The binder covers a helical surface of a DUF5958 family protein from Streptomyces, where nonpolar side chains lie among polar and charged ones. The binder itself is a helical miniprotein of 64 residues.

Target sequence: MGALRDSTTRLSERKARQVHERTVILNELAQGLRPLPRGLEWFASLADEEQSVALRELCQFCIQARATTSDALEGVRRSGLRPTHTPSVLVARGRVDEQLGKVAALAPRHERIKAFRLLVHVLGLADARRRERSCADGCGHEWHRLAGDREPGKTTG

Starting binder sequence: SAREIRKDAFDVLAKARQKARKGGLSRRKQMEIIEKYAIIMALADGDEKKMRKILKEMKEILNS

The predicted pose of the binder on its target:
């Protein structure tokens, strides 16, 4: 009878599954294991509040990965997007911090989608710089091509 | 506060992600940490004692 008092057994179970799914998807996108168009479909299907939460978490992953202004600028180049309003402009200027999440909560939906695309690239770039011991020499440079993204320096856009 | 506990839980999650990428944490352990993070994020703000217990478990897994 004591199992019913577990912290996971009540109203929170559905929320916990939602958070779990989001976290797995964000990690797979960052590692190039999930194609960006599939991730965009998932993100676009989210309610406004859930999009804002996903952006805040993605932003915090970038901060932990020590994403730089250089990563943000390269992310803009690879995404092909023209930043137009606050969340995507902040990312394009390298402003990947807690304020981005707060601003994204107030942004129109199309700006959240742009910010999401940019941040996925930024996280992947920051991760690539930190993978020096994760595998044999040289293999970490291939993450950019595993998800179907165009190779650096050869892309249109 | 619940906000601070959730922030600390995310920091553990993020460290686990980096450790796993370097081969220092098994995929099974990373998934356990993700599950516990999800529970902390789903708990009500008043469940601070439960949150702290789960946070401690996450840290133990990270350092195991």
């Amino acid at each position: 009878m004591g199992a019913l008092r577990d912290s996971t057994t009540r109203l929170s179970e559905r929320k916990a599954r939602q958070v779990h799914e989001r976290t797995v998807i964000l990690n797979e996108l960052a590692q190039g294991l999930r194609p960006l168009p599939r991730g965009l479909e998932w993100f676009a299907s989210l309610a406004d509040e859930e999009q804002s939460v996903a952006l805040r978490e993605l932003c915090q992953f970038c901060i932990q990965a020590r994403a730089t202004t250089s990563d943000a600028l390269e992310g803009v180049r690879r995404s092909g997007l023209r930043p137009t309003h606050t969340p995507s402009v902040l990312v394009a200027r390298g402003r990947v911090d807690e304020q981005l999440g707060k601003v994204a909560a107030l942004a129109p939906r199309h700006e959240r989608i742009k910010a999401f695309r940019l941040l996925v690239h930024v996280l992947g770039l920051a991760d690539a710089r930190r993978r020096e011991r994760s595998c044999a020499d040289g293999c970490g440079h291939e993450w950019h091509r595993l998800a179907g993204d165009r190779e650096p320096g050869k892309t249109t856009g | 506060s619940a906000r601070e506990i959730r922030k600390d839980a995310f920091d553990v999650l993020a460290k686990a992600r980096q450790k796993a990428r370097k081969g220092g944490l098994s995929r099974r352990k990373q998934m356990e940490i993700i599950e516990k993070y999800a529970i902390i994020m789903a708990l009500a703000d008043g469940d601070e004692k439960k949150m702290r217990k789960i946070l401690k478990e996450m840290k133990e897994i990270l350092n195991s």

Nothing here is measured at the bench: structures and binding effects alike are computational predictions.

At the start, the binder's first helix lays F10, L13 and A14 against target F61, while its R17 and R21 form salt bridges with target D127. Its second helix runs along target K15, A16, V19, H20 and T23. Each design is made from the current lead, the best binder so far, and compared with it.

Is A14G together with A42E bad news for binding?

Prediction: Yes, binding suffers. In the first helix, A14 rests against target F61 and Q64, whereas glycine only grazes Q64. In the second, E42 keeps the alanine's contacts with target K15 and A16 and reaches V19, which binder Y37 no longer touches. New contacts appear elsewhere, including a hydrogen bond from binder Q30 to target Q31. Glycine may weaken the helix, and glutamate may be uncomfortable beside nonpolar groups, but we cannot separate the two. The starting binder remains the current lead.

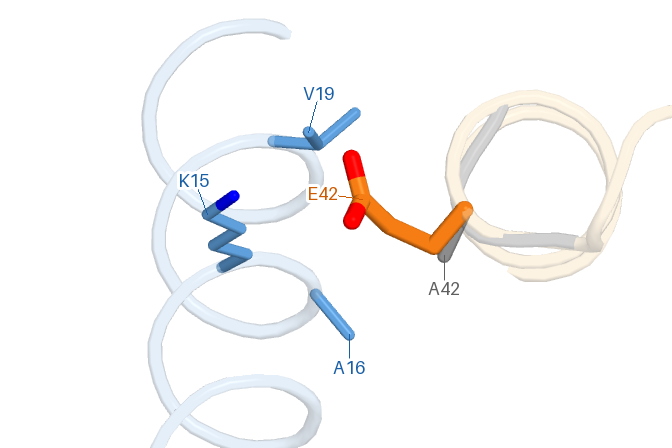
Binder replacement A42E beside target K15, A16 and V19, with the old side chain gray, the new one orange and target residues blue. Throughout, dashed lines are the polar contacts of just the one model drawn; the text follows the consensus of the predictions, so the two can differ.

True or false: the A42M variant binds the target less tightly than the current lead does.

Prediction: True, it binds far less tightly. Alanine fits against target K15 and A16, but with methionine the binder has no reliable placement on the target. Both larger side chains tried here belong to weaker designs, which suggests that space is limited. We keep A42.

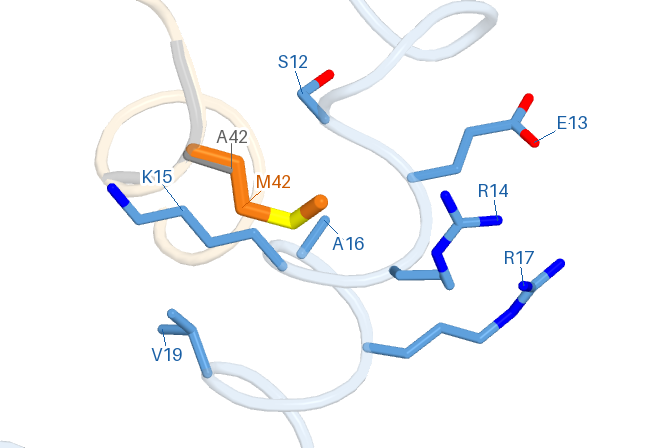
A42M overlaid on the earlier pose, near target residues including K15, A16 and V19.

Do I5L and E35K make a gain-of-affinity pair?

Prediction: Yes, affinity improves. Position 5, in the first helix, makes no lasting target contact as isoleucine or leucine. Position 35, in the second, only brushes target H20 with either charge. Binder I34 gains a contact with target N27, but the contacts explain little. Leucine's greater liking for helices or the shift in charge might contribute. Both replacements enter the current lead.

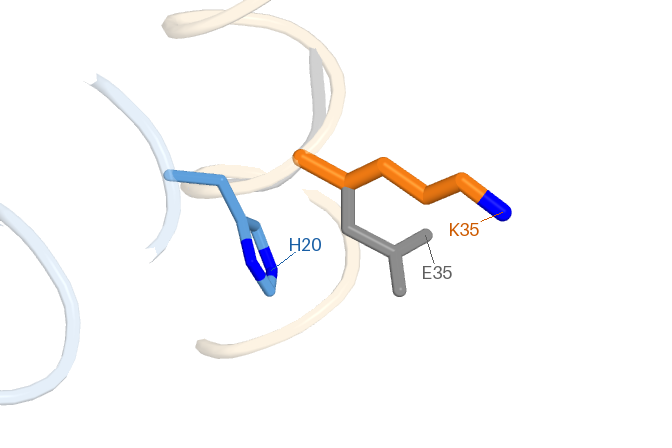
E35K beside target H20.

Does Q18R favour binding or disfavour it?

Prediction: It favours binding. In the current lead, this first-helix glutamine only skims target A65, D127 and R130. Arginine hydrogen-bonds to target Q64 and lies against D127 and R130. Its length and hydrogen-bond donors seem to outweigh the drawback of approaching R130, another positive charge. Since it is the only replacement, it earns the credit, and R18 is carried forward.

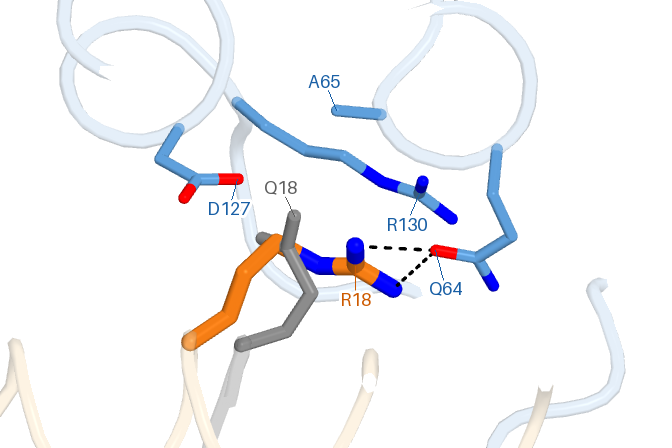
Q18R among target Q64, A65, D127 and R130.

How does the variant with M41Q and K49E bind compared with the current lead?

Prediction: It binds much more weakly. Position 41, in the second helix, touches target V19 as either methionine or glutamine. Position 49, in the third helix, stays clear of the target before and after its charge is reversed. The binder even gains a salt bridge from R21 to target D127, and contacts from K22 to target R131 and W143. The contacts do not account for the decline, and the pair is discarded.

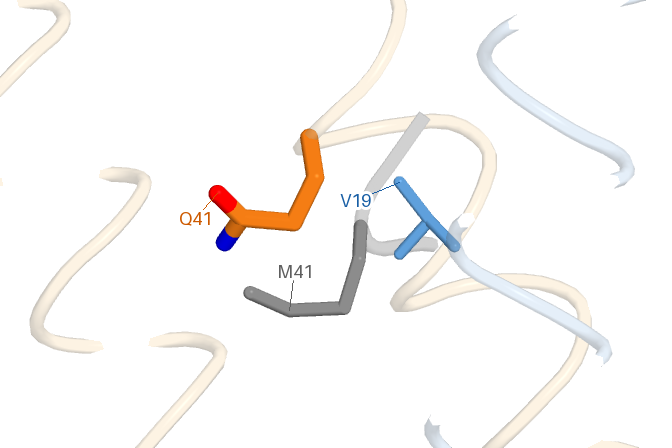
M41Q next to target V19.

Is the combination of F10I, D11S, R17W and A38I bad news for binding?

Prediction: Yes, binding suffers badly, and no credible bound arrangement emerges. In the current lead's first helix, F10 lies on target Q60, F61 and Q64, and D11 hydrogen-bonds to Q64. Binder R17 touches target N27, Q31, F61 and L123 while pairing with D127. In the second helix, A38 sits against target V19 and H20. The replacements remove an aromatic ring, shorten a hydrogen-bonding side chain, give up a salt bridge and add bulk at a close contact. Any could be responsible, and none is kept.

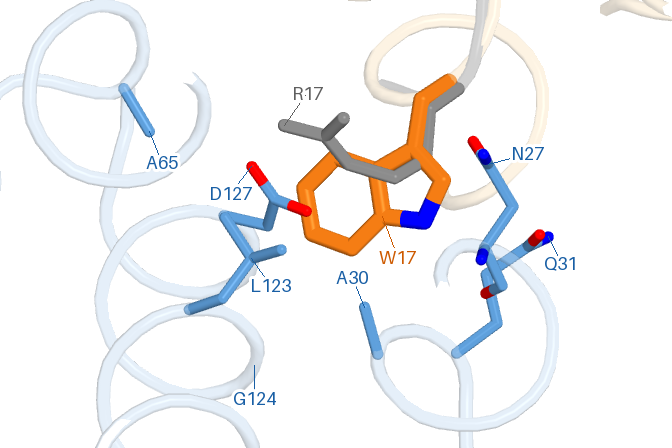
R17W overlaid on the earlier pose, near target residues including N27, Q31, L123 and D127.

True or false: the variant with A20V and K22E binds less tightly than the current lead does.

Prediction: True, and by a wide margin. Both positions are in the first helix. Valine, like alanine, hardly reaches target Q31. K22 hydrogen-bonds to the backbone of target R130, while E22, which cannot donate that bond, makes only glancing contact with R130. Binder R17 also loses touch with target N27, and binder R21 with target A128. Evidently, placing opposite charges near each other does not guarantee a salt bridge. The current lead stands.

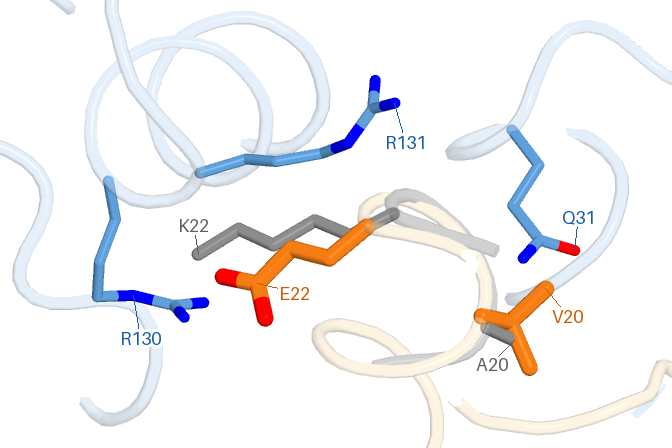
K22E and A20V with target Q31, R130 and R131.

Do R21L, K22E, Q30F and M41Q together bring a gain of affinity?

Prediction: Yes, affinity improves, and the binder shifts on the target. In the first helix, R21 hydrogen-bonds to the backbone of target A30 and touches D127 and A128; leucine instead nestles among target Q31, D127, R130 and R131. E22 exchanges the lysine's backbone hydrogen bond for a salt bridge with R130, and also touches target S134. In the second helix, F30 trades a hydrogen bond with target Q31 for packing against N27, and Q41 stays on target V19. Binder R17 gains a hydrogen bond to N27, while binder L13 leaves target T23.

Notice that K22E and M41Q each appear earlier in much weaker designs. Perhaps leucine, by suiting the carbon stems of the target's arginines and removing a positive charge, lets E22 reach its partner. No single replacement can be credited, and all four enter the current lead.

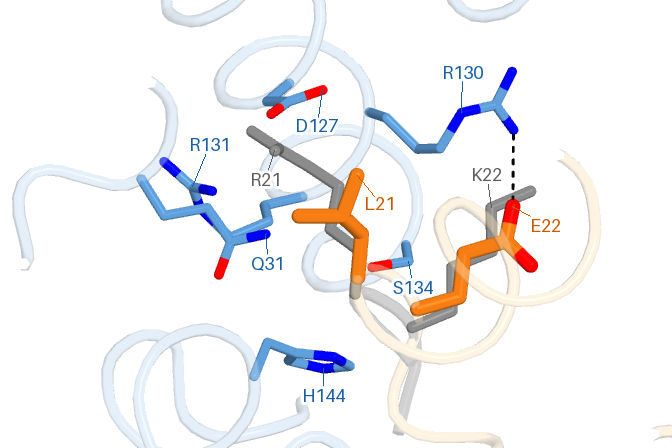
R21L and K22E near target residues including Q31, D127, R130, R131 and S134.

Does the set E22N, G24R, Y37S and A38V favour binding or disfavour it?

Prediction: It strongly disfavours binding, leaving the binder's position uncertain. Neutral asparagine cannot reproduce the salt bridge from E22 to target R130. Serine is probably too short to stand in for Y37, which touches target V19 and hydrogen-bonds to E57. Valine adds a branch where A38 meets target A16, V19 and H20. G24 has no stable target contact, though its flexibility may serve the loop it occupies. The cause is unresolved, and the set is dropped.

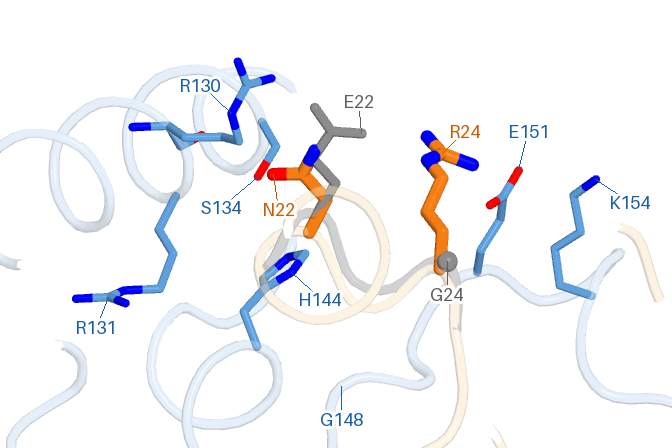
E22N and G24R overlaid on the earlier pose, near target residues including R130, R131 and S134.

How does the variant with K19F, G24Y, Y37F and Q41F bind compared with the current lead?

Prediction: It binds far more weakly, with no dependable model of the complex. K19 in the first helix and G24 in the loop have no regular target partners, so rings there may simply expose nonpolar surface. Y37F removes the hydroxyl that bonds to target E57, and Q41F puts a bulky ring where glutamine meets target V19. These are possibilities only, and the current lead is unchanged.

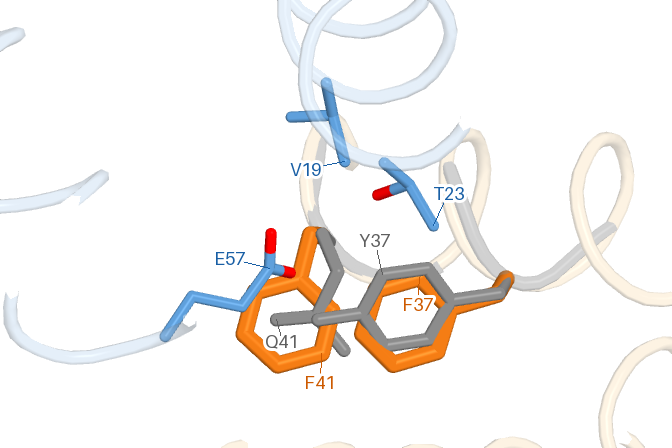
Q41F and Y37F overlaid on the earlier pose, with target V19, T23 and E57.

Is L13S bad news for binding?

Prediction: Yes, very bad news. Leucine in the first helix presses against the ring of target F61, and with serine the binder finds no convincing seat. A small polar side chain presumably cannot cover that ring, and it may also support the binder's fold less well. This lone replacement marks L13 as important, so leucine stays.

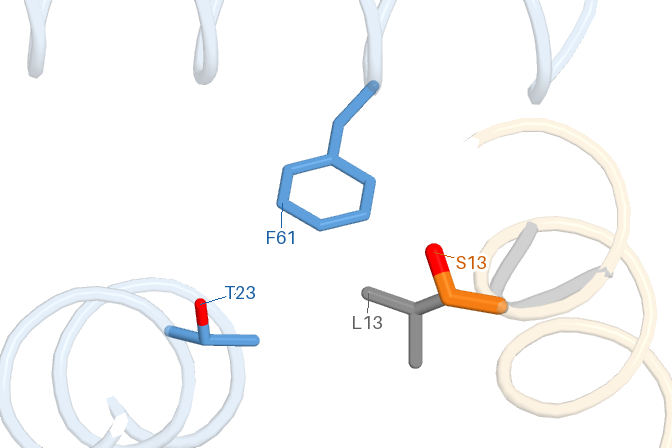
L13S overlaid on the earlier pose, with target T23 and F61.

True or false: the variant with D11N and A14M binds less tightly than the current lead does.

Prediction: True, it binds much less tightly. In the first helix, D11 hydrogen-bonds to target Q64, but N11 holds no lasting contact. M14 extends the alanine's contact with Q64 to target F61. Meanwhile the binder shifts, its L13 comes off F61, and its R18 loses a hydrogen bond to the backbone of Q64. The pair is not kept.

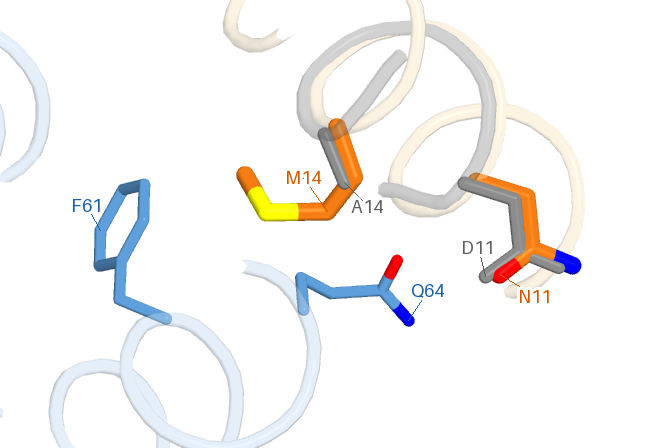
A14M and D11N with target F61 and Q64.

Is A14M on its own a gain-of-affinity replacement?

Prediction: No, affinity is about unchanged. Methionine again touches target F61 and Q64, and again the L13 contact with F61 and the R18 bond to the Q64 backbone disappear. Binder I34 also leaves target H20. Gains and losses appear to balance. The comparison implicates D11N in the previous decline, at least alongside M14, perhaps because charged aspartate is the better acceptor for Q64. The current lead retains A14.

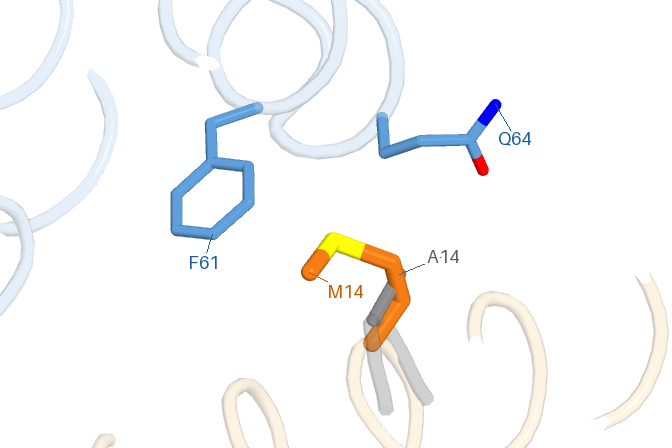
A14M with target F61 and Q64.

Does D47E favour binding or disfavour it?

Prediction: Neither, it seems. This loop position keeps its negative charge, and neither side chain engages the target. Binder R18 loses its bond to the backbone of target Q64, with no clear overall cost. D47 stays.

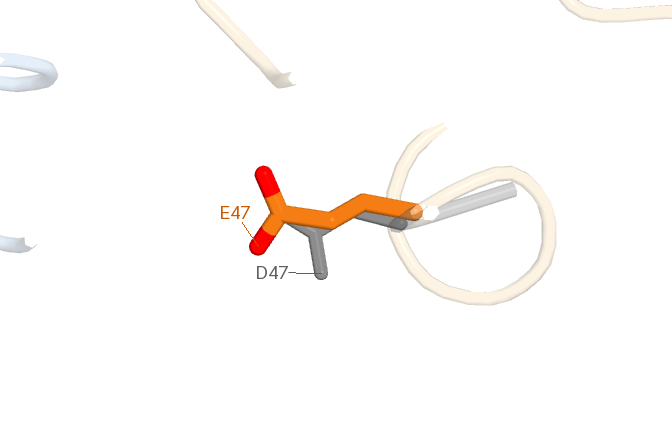
D47E, with no target residue near enough to be drawn.

How does the V12I variant bind compared with the current lead?

Prediction: It binds about as well. Neither valine nor isoleucine at this first-helix position makes sustained target contact, and both are branched and nonpolar, so little effect is chemically reasonable. V12 stays.

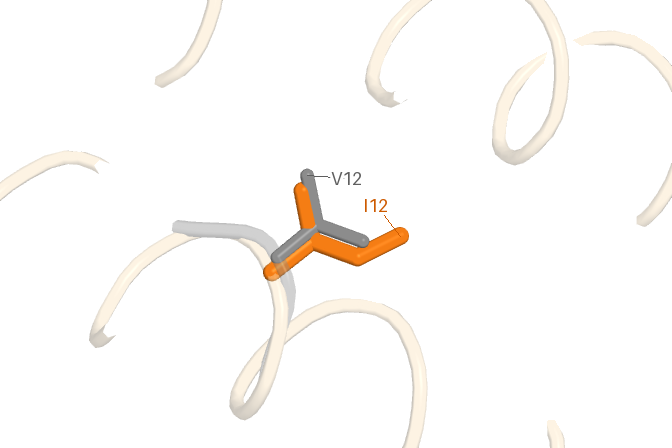
V12I, with no target residue close enough to show.

Is the combination of L21D, S26N, K29L and A38E bad news for binding?

Prediction: Yes, binding suffers severely, and no trustworthy bound position is found. Aspartate replaces the leucine lodged among target Q31, D127, R130 and R131, where it could repel D127 despite the nearby arginines. Glutamate brings bulk and charge to the place where A38 meets target A16, V19 and H20. S26 in the loop and K29 in the second helix have no consistent target contacts to lose. Positions 21 and 38 are therefore the likelier causes, though neither is isolated. All four replacements are dropped.

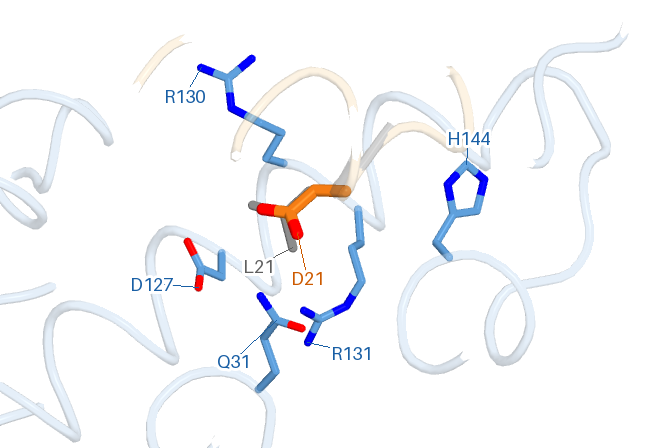
L21D overlaid on the earlier pose, with target Q31, D127, R130, R131 and H144.

True or false: the variant with A20V and R28E binds less tightly than the current lead does.

Prediction: False; binding is roughly equal. A20 has no regular target contact, and valine merely grazes target W143. Position 28, in the second helix, stays off the target with either charge. Binder R27 gains a hydrogen bond to target Q31 and binder Y37 touches target T23, while binder I34 loses target H20. A20V thus seems tolerable in this setting, but the current lead stands.

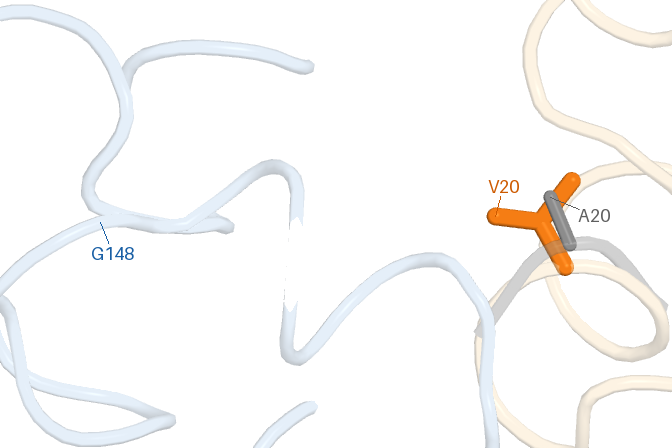
A20V near target G148.

The best design overall is the lead completed by R21L, K22E, Q30F and M41Q, which also carries I5L, E35K and Q18R. It is predicted to bind far better than the starting binder, with a confidently modelled interface.

Final binder sequence: SARELRKDAFDVLAKARRKALEGGLSRRKFMEIIKKYAIIQALADGDEKKMRKILKEMKEILNS

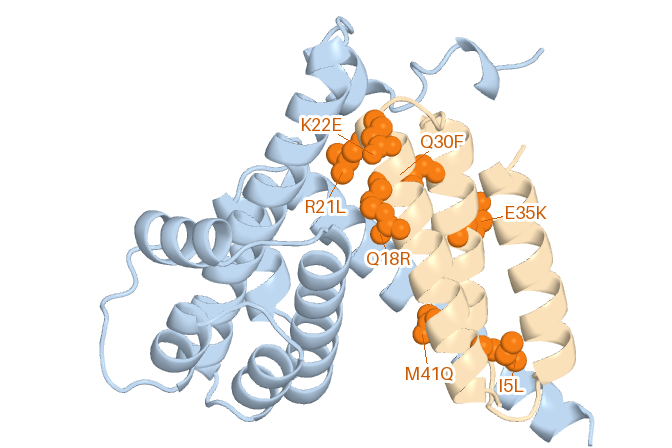
The final complex, with the target pale blue, the binder pale orange and side chains that differ from the start shown as orange spheres.

So what does this target want? Around target F61 and Q64, the predictions favour nonpolar cover from binder F10 and L13, with hydrogen bonds from D11 and R18. Single replacements give the clearest support for leucine at 13, arginine at 18 and alanine at 42. Around target D127 and R130, they favour R17 and E22 as salt-bridge partners with nonpolar L21 nearby, although E22 helps, if at all, only in a suitable setting.

Along the binder's second helix, the favoured arrangement has F30 on target N27, M31 and I34 on target V24, and Y37 bonding to target E57. Small side chains at 38 and 42 lie close to target A16. Every design that enlarges either alanine, alters Y37 or replaces loop G24 is predicted to bind worse, though most carry other replacements too. The predictions also argue against serine at 13 and probably asparagine at 11, and they offer no reward for methionine at 14 or for conservative changes at 12 and 47.